Substitutions in a minibinder against an Mth938-like domain-containing protein

The target was an Mth938-like domain-containing protein, and the sequence used may represent a single domain of it. Its binding site was made mostly of loops, with aromatic side chains set among polar groups and exposed backbone.

Target sequence: MIEAYSFGKIIVNGQTYYQDIIITPKGVRSNWWRKEGHCLHISDLEDVLLETQPEVLVIGKGSSGMMKVPNEFQKTLKAKNIEVIAENTNKAVQIYNELATKKRVVGAFHLTC

Starting sequence of the 77-residue minibinder: MSKKERLREIKLTIKRSKYRTKDFKEIMAFSRKNYKKAKKDGDKKSAKKYANHMVDSIEYYQFMMKEFANKLKRLLQ

This is the structural model for those sequences.
């Protein structure tokens, strides 16, 4: 499903995106904006999580992991029975592609640092 | 496109450009900090990585600003 990733660029099902994205079973949501660009809050994903109710949330933290995923974020999702996998985006893309055929997965990808 | 919709798209494009500028400043600060640390630690591989990040960020910012300018040109016709 994700065909390629490099700094600031991701290709999904033949479409190229130059800004952060969210991928759900229903498709790609482009232009994903966060309240804090490099710190993830529940509110940044709340609507998508409610709509999708995924088993797994895969988070790409950027090519060097600059986007922080606080412990409180992870605790909140665990309490909702959502597994959180947060990795640098190159690895997160690989994990997303492996899991998306097996489980209901949401991928949230930071594309730069 | 209605006049109201056009004005909304212009405002959104400006907001997106401001977001990219803040992101660029944050990446440059992060990359410079980590470059200095890698140099101090003698970690040449990491130093090269963070130097490349600074270059990549400049090129990405230039690309995105050009895209926003092109969109504004279309909306202001």
């Amino acid at each position: 499903m994700i065909e390629a990733y490099s700094f600031g660029k991701i290709i999904v099902n033949g479409q190229t995106y130059y800004q952060d994205i969210i991928i759900t079973p229903k498709g790609v949501r482009s232009n994903w904006w966060r309240k804090e660009g490099h710190c993830l809050h529940i509110s940044d994903l709340e609507d998508v999580l409610l709509e999708t109710q995924p088993e797994v949330l895969v988070i790409g933290k950027g090519s060097s992991g600059m986007m922080k995923v606080p412990n409180e974020f992870q605790k909140t999702l665990k309490a909702k029975n959502i597994e959180v996998i947060a990795e640098n985006t190159n690895k997160a893309v690989q994990i997303y592609n492996e899991l998306a055929t097996k489980k209901r997965v949401v991928g949230a990808f930071h594309l730069t640092c | 496109m209605s006049k109201k919709e056009r004005l909304r798209e212009i405002k959104l494009t400006i907001k997106r450009s401001k977001y990219r500028t803040k992101d660029f400043k944050e990446i440059m600060a992060f990359s410079r900090k980590n470059y200095k640390k890698a140099k101090k630690d003698g970690d040449k591989k990491s130093a090269k990585k963070y130097a490349n990040h600074m270059v990549d960020s400049i090129e990405y910012y230039q690309f995105m600003m050009k895209e926003f300018a092109n969109k504004l040109k279309r909306l202001l016709q």

In the starting model, binder helix 1 lay against target Trp33, His38, Met66 and Cys113, while helix 2 covered the area around target Phe7, Gly8, Tyr18 and Ser64. All structures and changes in binding described here were computed, and none was checked by experiment. Each step made substitutions in the best binder so far, called the baseline, and was compared with it.

Step 1 made Lys49Trp in helix 2, where the lysine had only grazed target Ser64. The result was a large predicted loss. The variant could not be placed reliably on the target, so no contacts explained it, though a bulky ring may fit poorly at this polar edge.

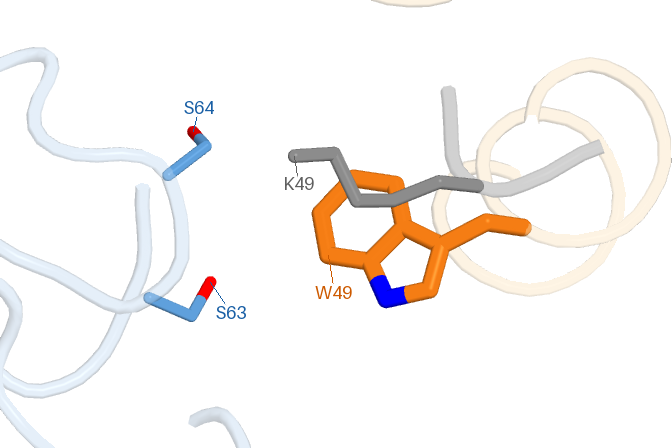
Lys49Trp near target Ser63 and Ser64, with the old side chain in gray, the new one in orange and target residues in blue. The close-ups each come from a single predicted structure, whose polar contacts are dashed; the text follows the consensus of the predictions, so the two can differ.

Step 2 combined Lys15Val+Glu26His+Asp56Phe. Lys15 had rested on target Trp33, Glu26 had hydrogen-bonded to target His38, and Asp56 had lain against target Phe7. The variant underperformed in silico. His26 kept the bond and Phe56 spread over target Phe7, Gly8 and Tyr18, but Val15 made no lasting contact, and binder Asp23 and His53 lost their hydrogen bonds. These losses may have outweighed the added packing.

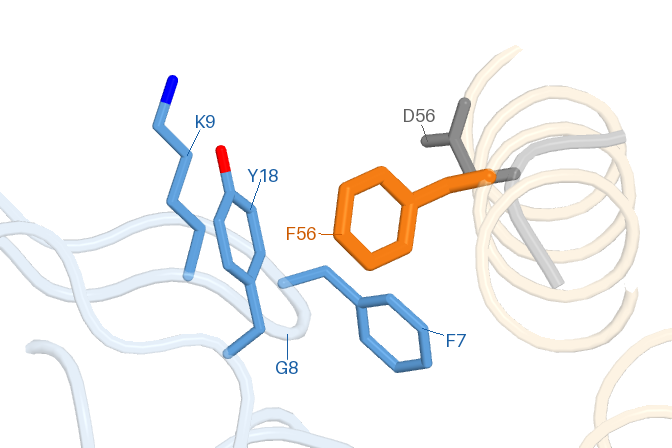
Asp56Phe with target Phe7, Gly8, Lys9 and Tyr18, the old binder overlaid on the new pose.

Step 3, Asp23Lys, reversed the charge of a helix 1 residue that hydrogen-bonded to target His38. It was predicted to destabilize the complex severely, and no dependable binding geometry emerged. The surface around that histidine probably suits a short acidic side chain better than a long cationic one.

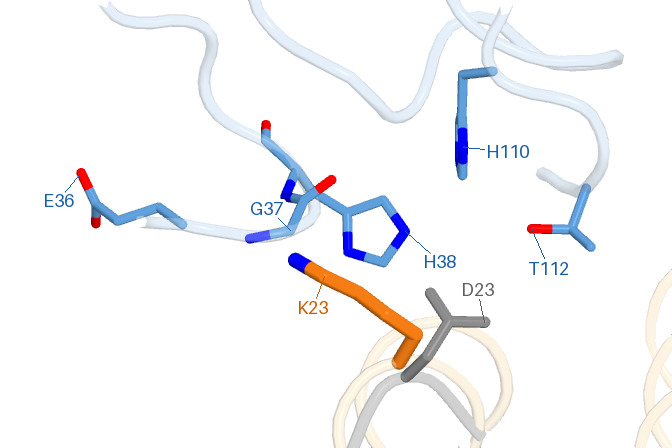
Asp23Lys laid onto the earlier pose, with target Glu36, Gly37, His38, His110 and Thr112.

Step 4 was Asp23Gln+Asp56Trp+Ser57Asn. Asp23 had bonded to target His38, while Asp56 and, faintly, Ser57 had touched target Phe7. This binder was predicted to bind far more weakly. Gln23 and Asn57 found no stable partners. Trp56 covered target Phe7, Gly8 and Thr112, and binder Tyr60 lost the latter two, suggesting that the rings competed for space.

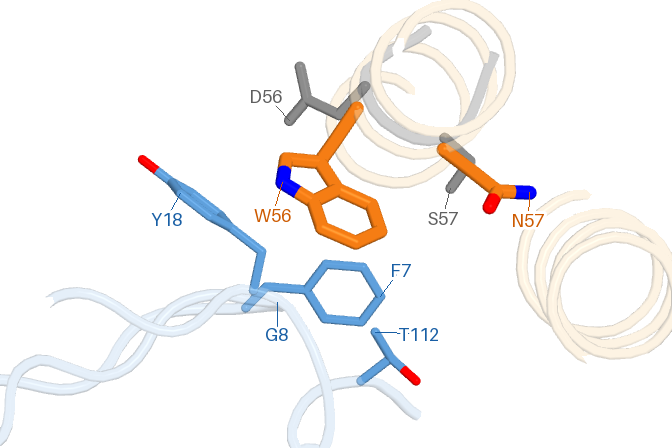
Asp56Trp+Ser57Asn with target Phe7, Gly8, Tyr18 and Thr112, the old binder overlaid on the new pose.

Step 5 introduced Arg20Tyr+Tyr60Met+Phe63Met. Arg20 had brushed target Gln19, and Phe63 had leaned on target Tyr18. Tyr60 had sat on target Gly8 and Thr112 and hydrogen-bonded to the backbone of target Tyr18. A large predicted loss followed. All the new side chains touched the target, but Met60 lacked the backbone bond, a plausible contributor that this step did not isolate.

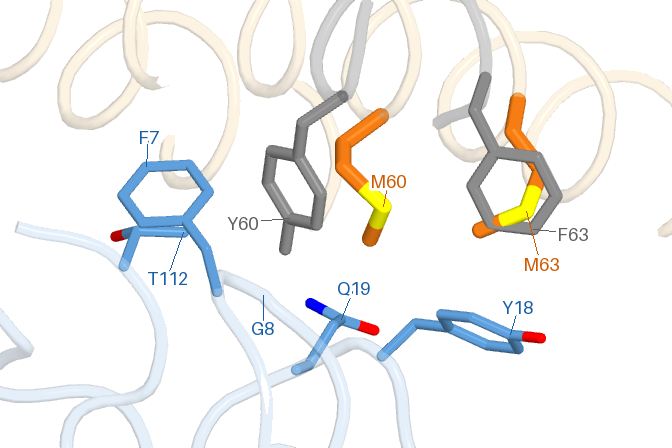
Tyr60Met+Phe63Met with target Phe7, Gly8, Tyr18, Gln19 and Thr112.

Step 6, Arg16Val+His53Thr+Tyr60Asn, replaced that same tyrosine, an arginine lying on target Trp33, and a histidine bonded to target Ser64. It underperformed badly in silico and gave no trustworthy pose. Shortening contact residues on both helices may have removed too much of the interface.

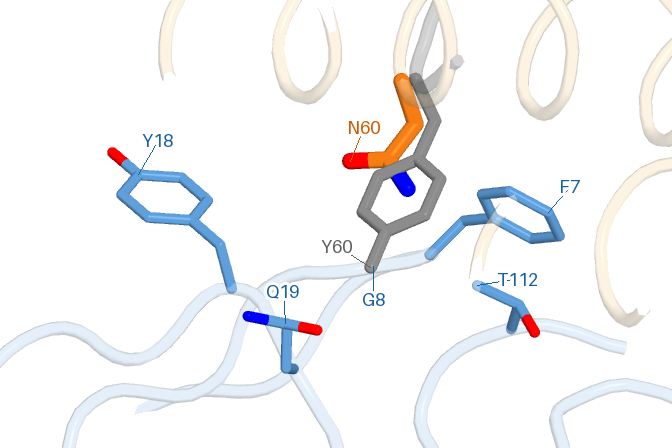
Tyr60Asn laid onto the earlier pose, with target Phe7, Gly8, Tyr18, Gln19 and Thr112.

Step 7 made Lys49Arg at the glancing contact with target Ser64. Predicted binding was essentially unchanged, and the lysine stayed. Arg49 did hydrogen-bond to that serine, but a bond at the rim may gain little over one to water. Together with step 1, this suggested that the position suits a flexible, charged residue.

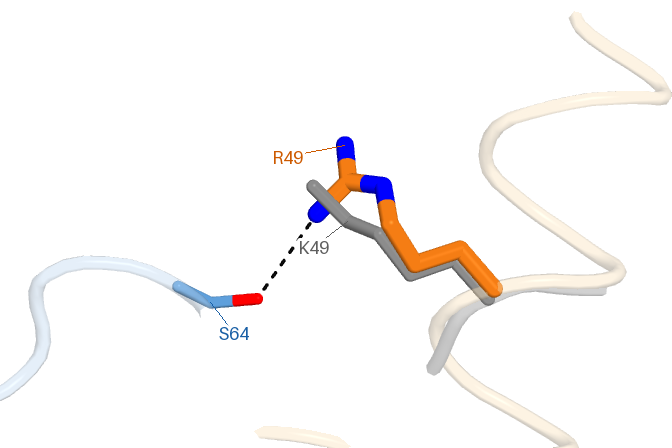
Lys49Arg beside target Ser64.

Step 8 tested Ser31Tyr+Tyr50Asn+Tyr60Leu. Ser31 and Tyr50 had made marginal contact with target Cys113 and Ser64, respectively, and Tyr60 had held the backbone of target Tyr18. The set was predicted to destabilize the complex greatly, and the binder's placement became uncertain. Crowding at position 31 or removal of Tyr60 could have contributed.

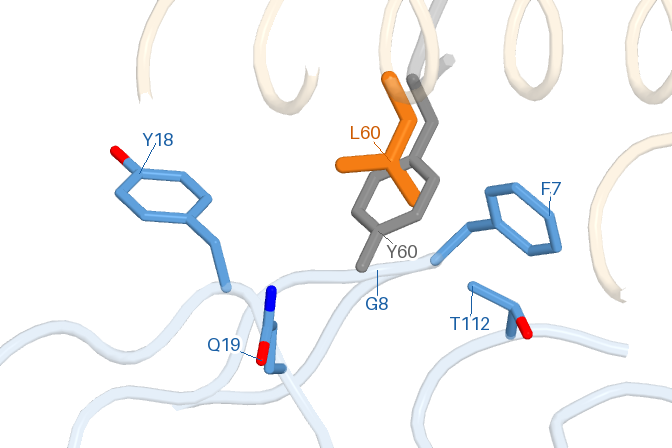
Tyr60Leu with target Phe7, Gly8, Tyr18, Gln19 and Thr112.

Step 9 placed Lys15Glu+Arg16Pro+Glu26Arg in helix 1. Lys15 and Arg16 had touched target Trp33, and Glu26 had bonded to target His38. The predicted loss was large, with no reliable complex to inspect. Proline tends to break helices and the other substitutions reversed charges, so several causes were possible.

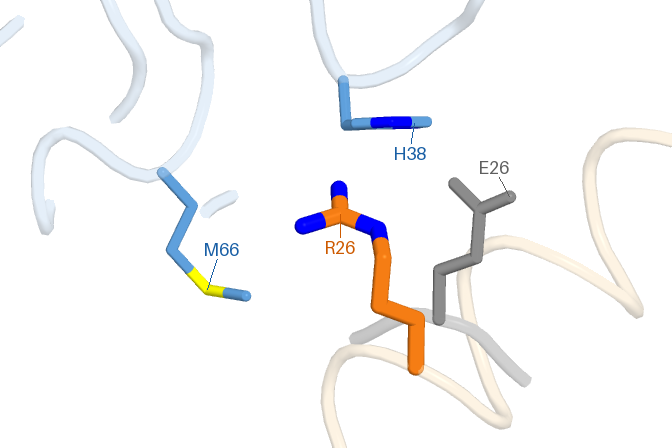
Glu26Arg with target His38 and Met66.

Step 10 made Tyr19Arg in helix 1, where the tyrosine had skimmed target Trp33, Arg34 and Gly37. The variant was predicted to bind more tightly and replaced the starting design as the baseline. Arg19 lay against target Trp33 and hydrogen-bonded to the backbone of target Arg34 and Lys35. Arginine probably suited this loop because it can both cover an aromatic ring and donate bonds to carbonyls. Nearby, binder Arg20 gained a bond to target Gln19, while binder Asp23 traded its bond to target His38 for packing.

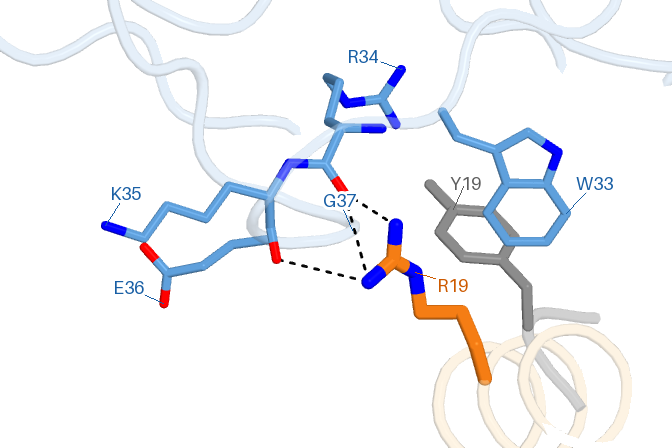
Tyr19Arg with target Trp33, Arg34, Lys35, Glu36 and Gly37.

Step 11 was Glu26Tyr+Tyr60Thr+Phe63Tyr, replacing the glutamate bonded to target His38 and the aromatic pair at target Tyr18. It underperformed the new baseline in silico. Tyr26 rested on target His38 and Cys113, and Thr60 and Tyr63 on target Tyr18. The hydrogen bonds from positions 26 and 60 were gone, and packing apparently did not compensate.

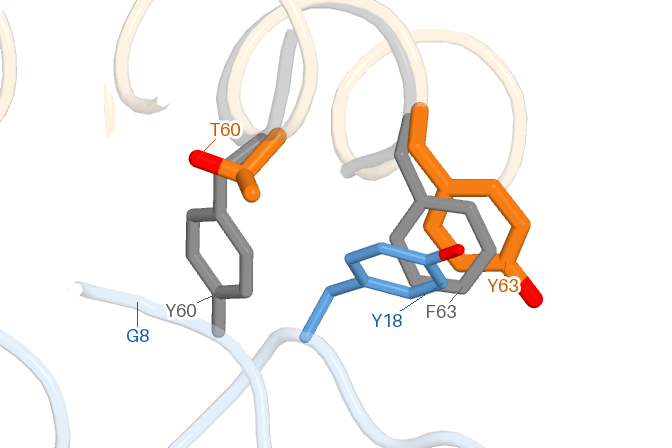
Tyr60Thr+Phe63Tyr with target Gly8 and Tyr18, the old binder overlaid on the new pose.

Step 12, Ile27Glu, changed a helix 1 residue nestled against target His38, Met66 and Cys113. It was predicted to stabilize the complex and was carried forward. Glu27 still touched target His38 and Cys113 and added hydrogen bonds to target His38 and Thr112. The carboxylate likely satisfied polar groups that isoleucine could only cover.

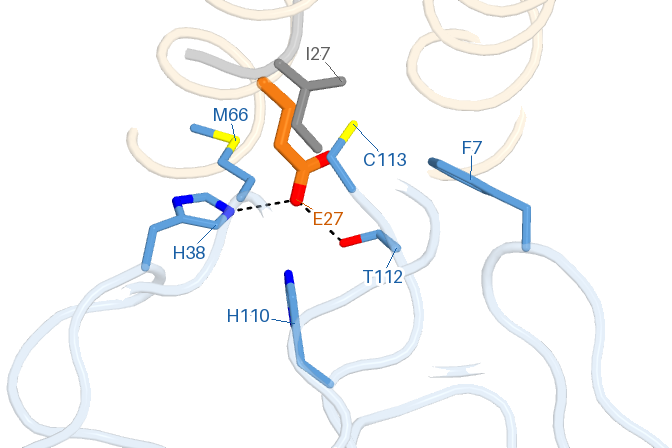
Ile27Glu with target Phe7, His38, Met66, His110, Thr112 and Cys113.

Step 13 combined Phe30Trp+His53Val+Ser57Val. Phe30 had covered target Ser64 and Met66, His53 had touched target Phe7 and bonded to target Ser63 and Ser64, and Ser57 had hardly reached the target. The variant performed about as well as the baseline in silico and was not kept. Trp30 extended to target Cys113, while both valines made only faint contact. The histidine's bonds were perhaps dispensable, or their loss was offset.

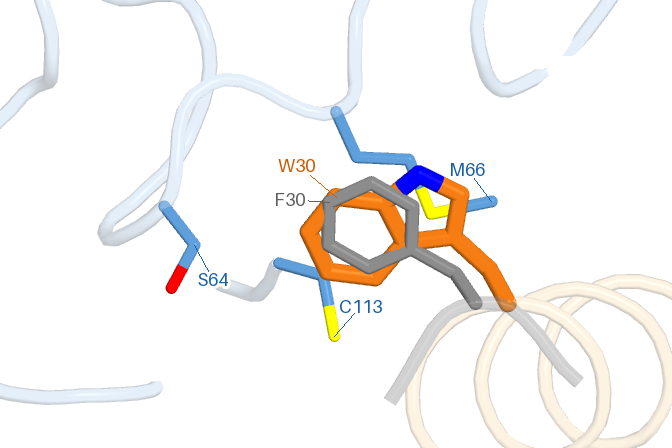
Phe30Trp with target Ser64, Met66 and Cys113.

Step 14 made Tyr60Ile alone, at the residue spanning target Gly8, Thr112 and the Tyr18 backbone. The outcome was a predicted loss. Ile60 reached only target Phe7, and binder His53 lost its bonds to the target serines. Tyrosine probably fitted because its flat ring could lie over the glycine while its hydroxyl reached the backbone, consistent with the predicted losses in every earlier step that replaced it.

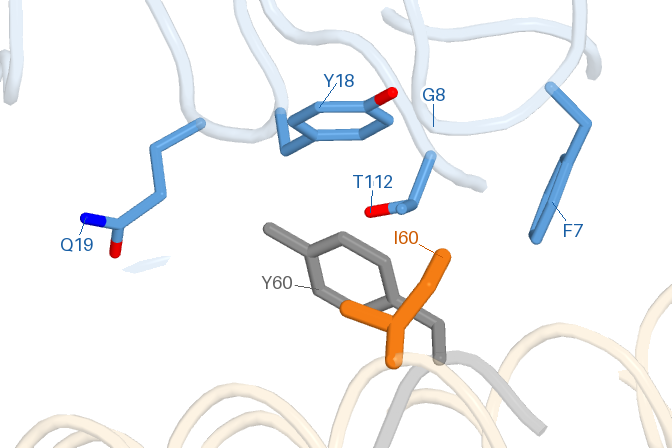
Tyr60Ile with target Phe7, Gly8, Tyr18, Gln19 and Thr112.

Step 15, Glu27Tyr, exchanged the glutamate bonded to target His38 and Thr112. The variant was predicted to bind more weakly. Tyr27 contacted target Phe7, Met66 and Cys113 and bonded to target Ser64, but the glutamate's bonds vanished, as did the one from binder Glu26 to target His38. As in step 12, polar pairing seemed to matter more here than hydrophobic coverage.

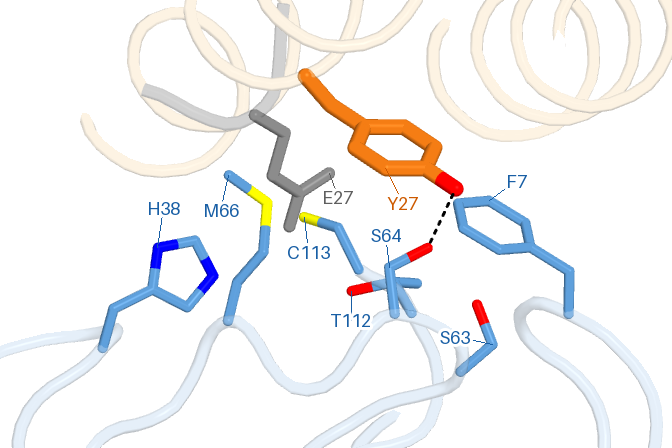
Glu27Tyr with target Phe7, His38, Ser63, Ser64, Met66, Thr112 and Cys113.

Step 16 made Phe63Ile, where the ring had leaned on target Tyr18. There was no clear predicted gain or loss, and the baseline stood. Ile63 had no persistent contact, while binder Arg19 and Arg20 picked up bonds to target Lys35 and Gln19. Either the aromatic contact was worth little or these shifts balanced its loss.

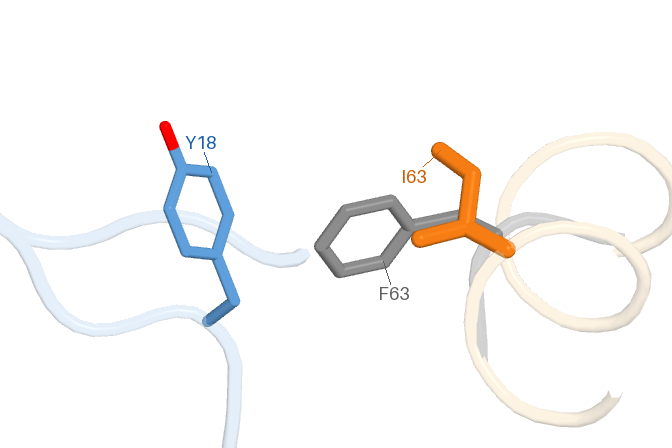
Phe63Ile beside target Tyr18.

Step 17 introduced Arg20Lys+Tyr50Phe+His53Val. In the baseline, Arg20 had no consistent partner, Tyr50 grazed target Ser64, and His53 engaged target Phe7, Ser63 and Ser64. The variant outperformed the baseline in silico, and all three substitutions were kept. Lys20 hydrogen-bonded to target Gln19 and lay against target Trp33, whereas Phe50 and Val53 stayed at the fringe. The lysine's contacts offered one explanation, but no substitution was tested alone.

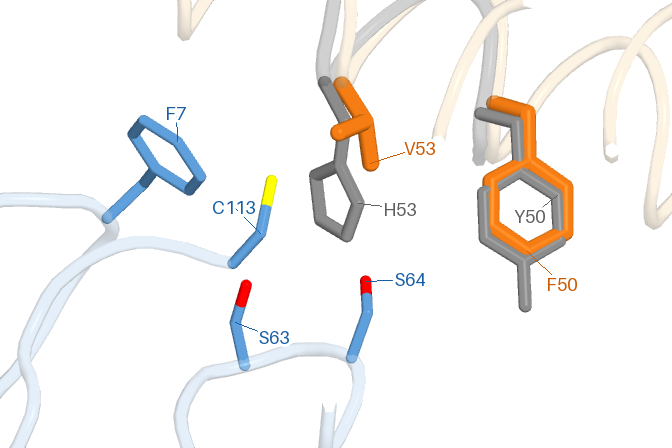
Tyr50Phe+His53Val with target Phe7, Ser63, Ser64 and Cys113.

Step 18, Asp56Val, altered the helix 2 residue resting on target Phe7. Predicted stability stayed about level, and the aspartate was retained. Val56 met the same ring, now joined by binder Ser57, which suggested that this contact did not depend on charge.

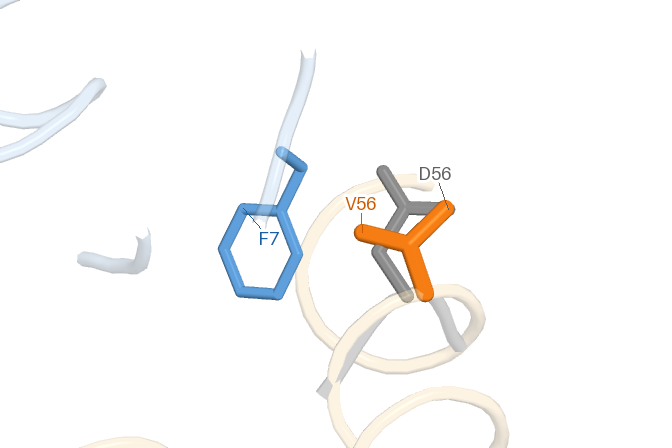
Asp56Val beside target Phe7.

Step 19 made Arg16Leu, where the arginine had lain on target Trp33. It was predicted to destabilize the complex and was dropped. Leu16 still touched the tryptophan, but binder Lys20 lost its contact with that ring. A long cationic side chain may suit the indole better, although the contacts explained the result only partly.

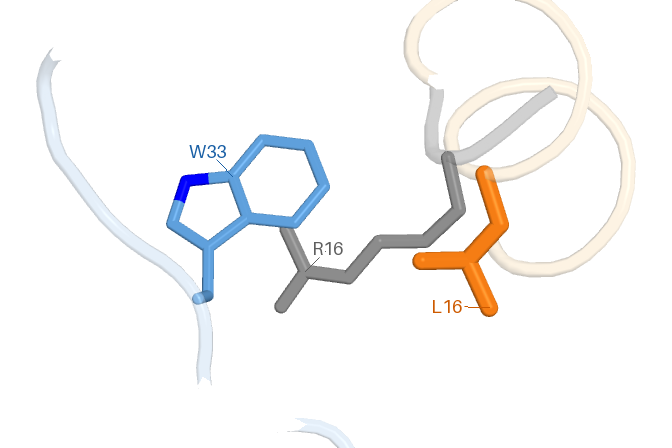
Arg16Leu beside target Trp33.

The best design overall came from step 17 and carried Tyr19Arg+Arg20Lys+Ile27Glu+Tyr50Phe+His53Val. It was predicted to bind far more tightly than the starting binder, with a confidently modelled interface.

Final sequence: MSKKERLREIKLTIKRSKRKTKDFKEEMAFSRKNYKKAKKDGDKKSAKKFANVMVDSIEYYQFMMKEFANKLKRLLQ

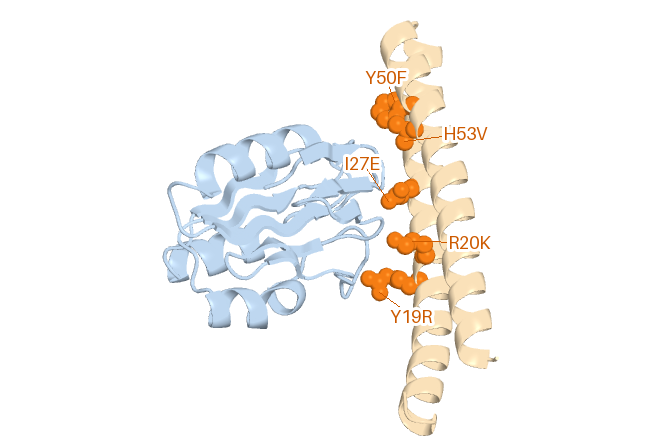
The whole final complex, with the target in pale blue, the binder in pale orange and side chains that differ from the start as orange spheres.

On helix 1, the predictions favored long cationic side chains around target Trp33: arginine at binder positions 16 and 19, the latter also bonding to the loop backbone, and, less certainly, lysine at 20. They favored acidic residues around target His38, most clearly binder Asp23 and Glu27, with Glu26 alongside. On helix 2, they favored tyrosine at 60, lying over target Gly8 and bonding to the backbone of target Tyr18. Binder Phe30 and Phe68 supplied further packing against target Met66 and Trp33, respectively.

The predictions tolerated arginine at binder position 49, valine at 56, isoleucine at 63 and, in combination, valine at 53. They disfavored leucine at 16, lysine at 23, isoleucine or tyrosine at 27, tryptophan at 49 and every variant lacking Tyr60. Large aromatics at 56 and proline at 16 also looked best avoided, though they were tested only alongside other substitutions.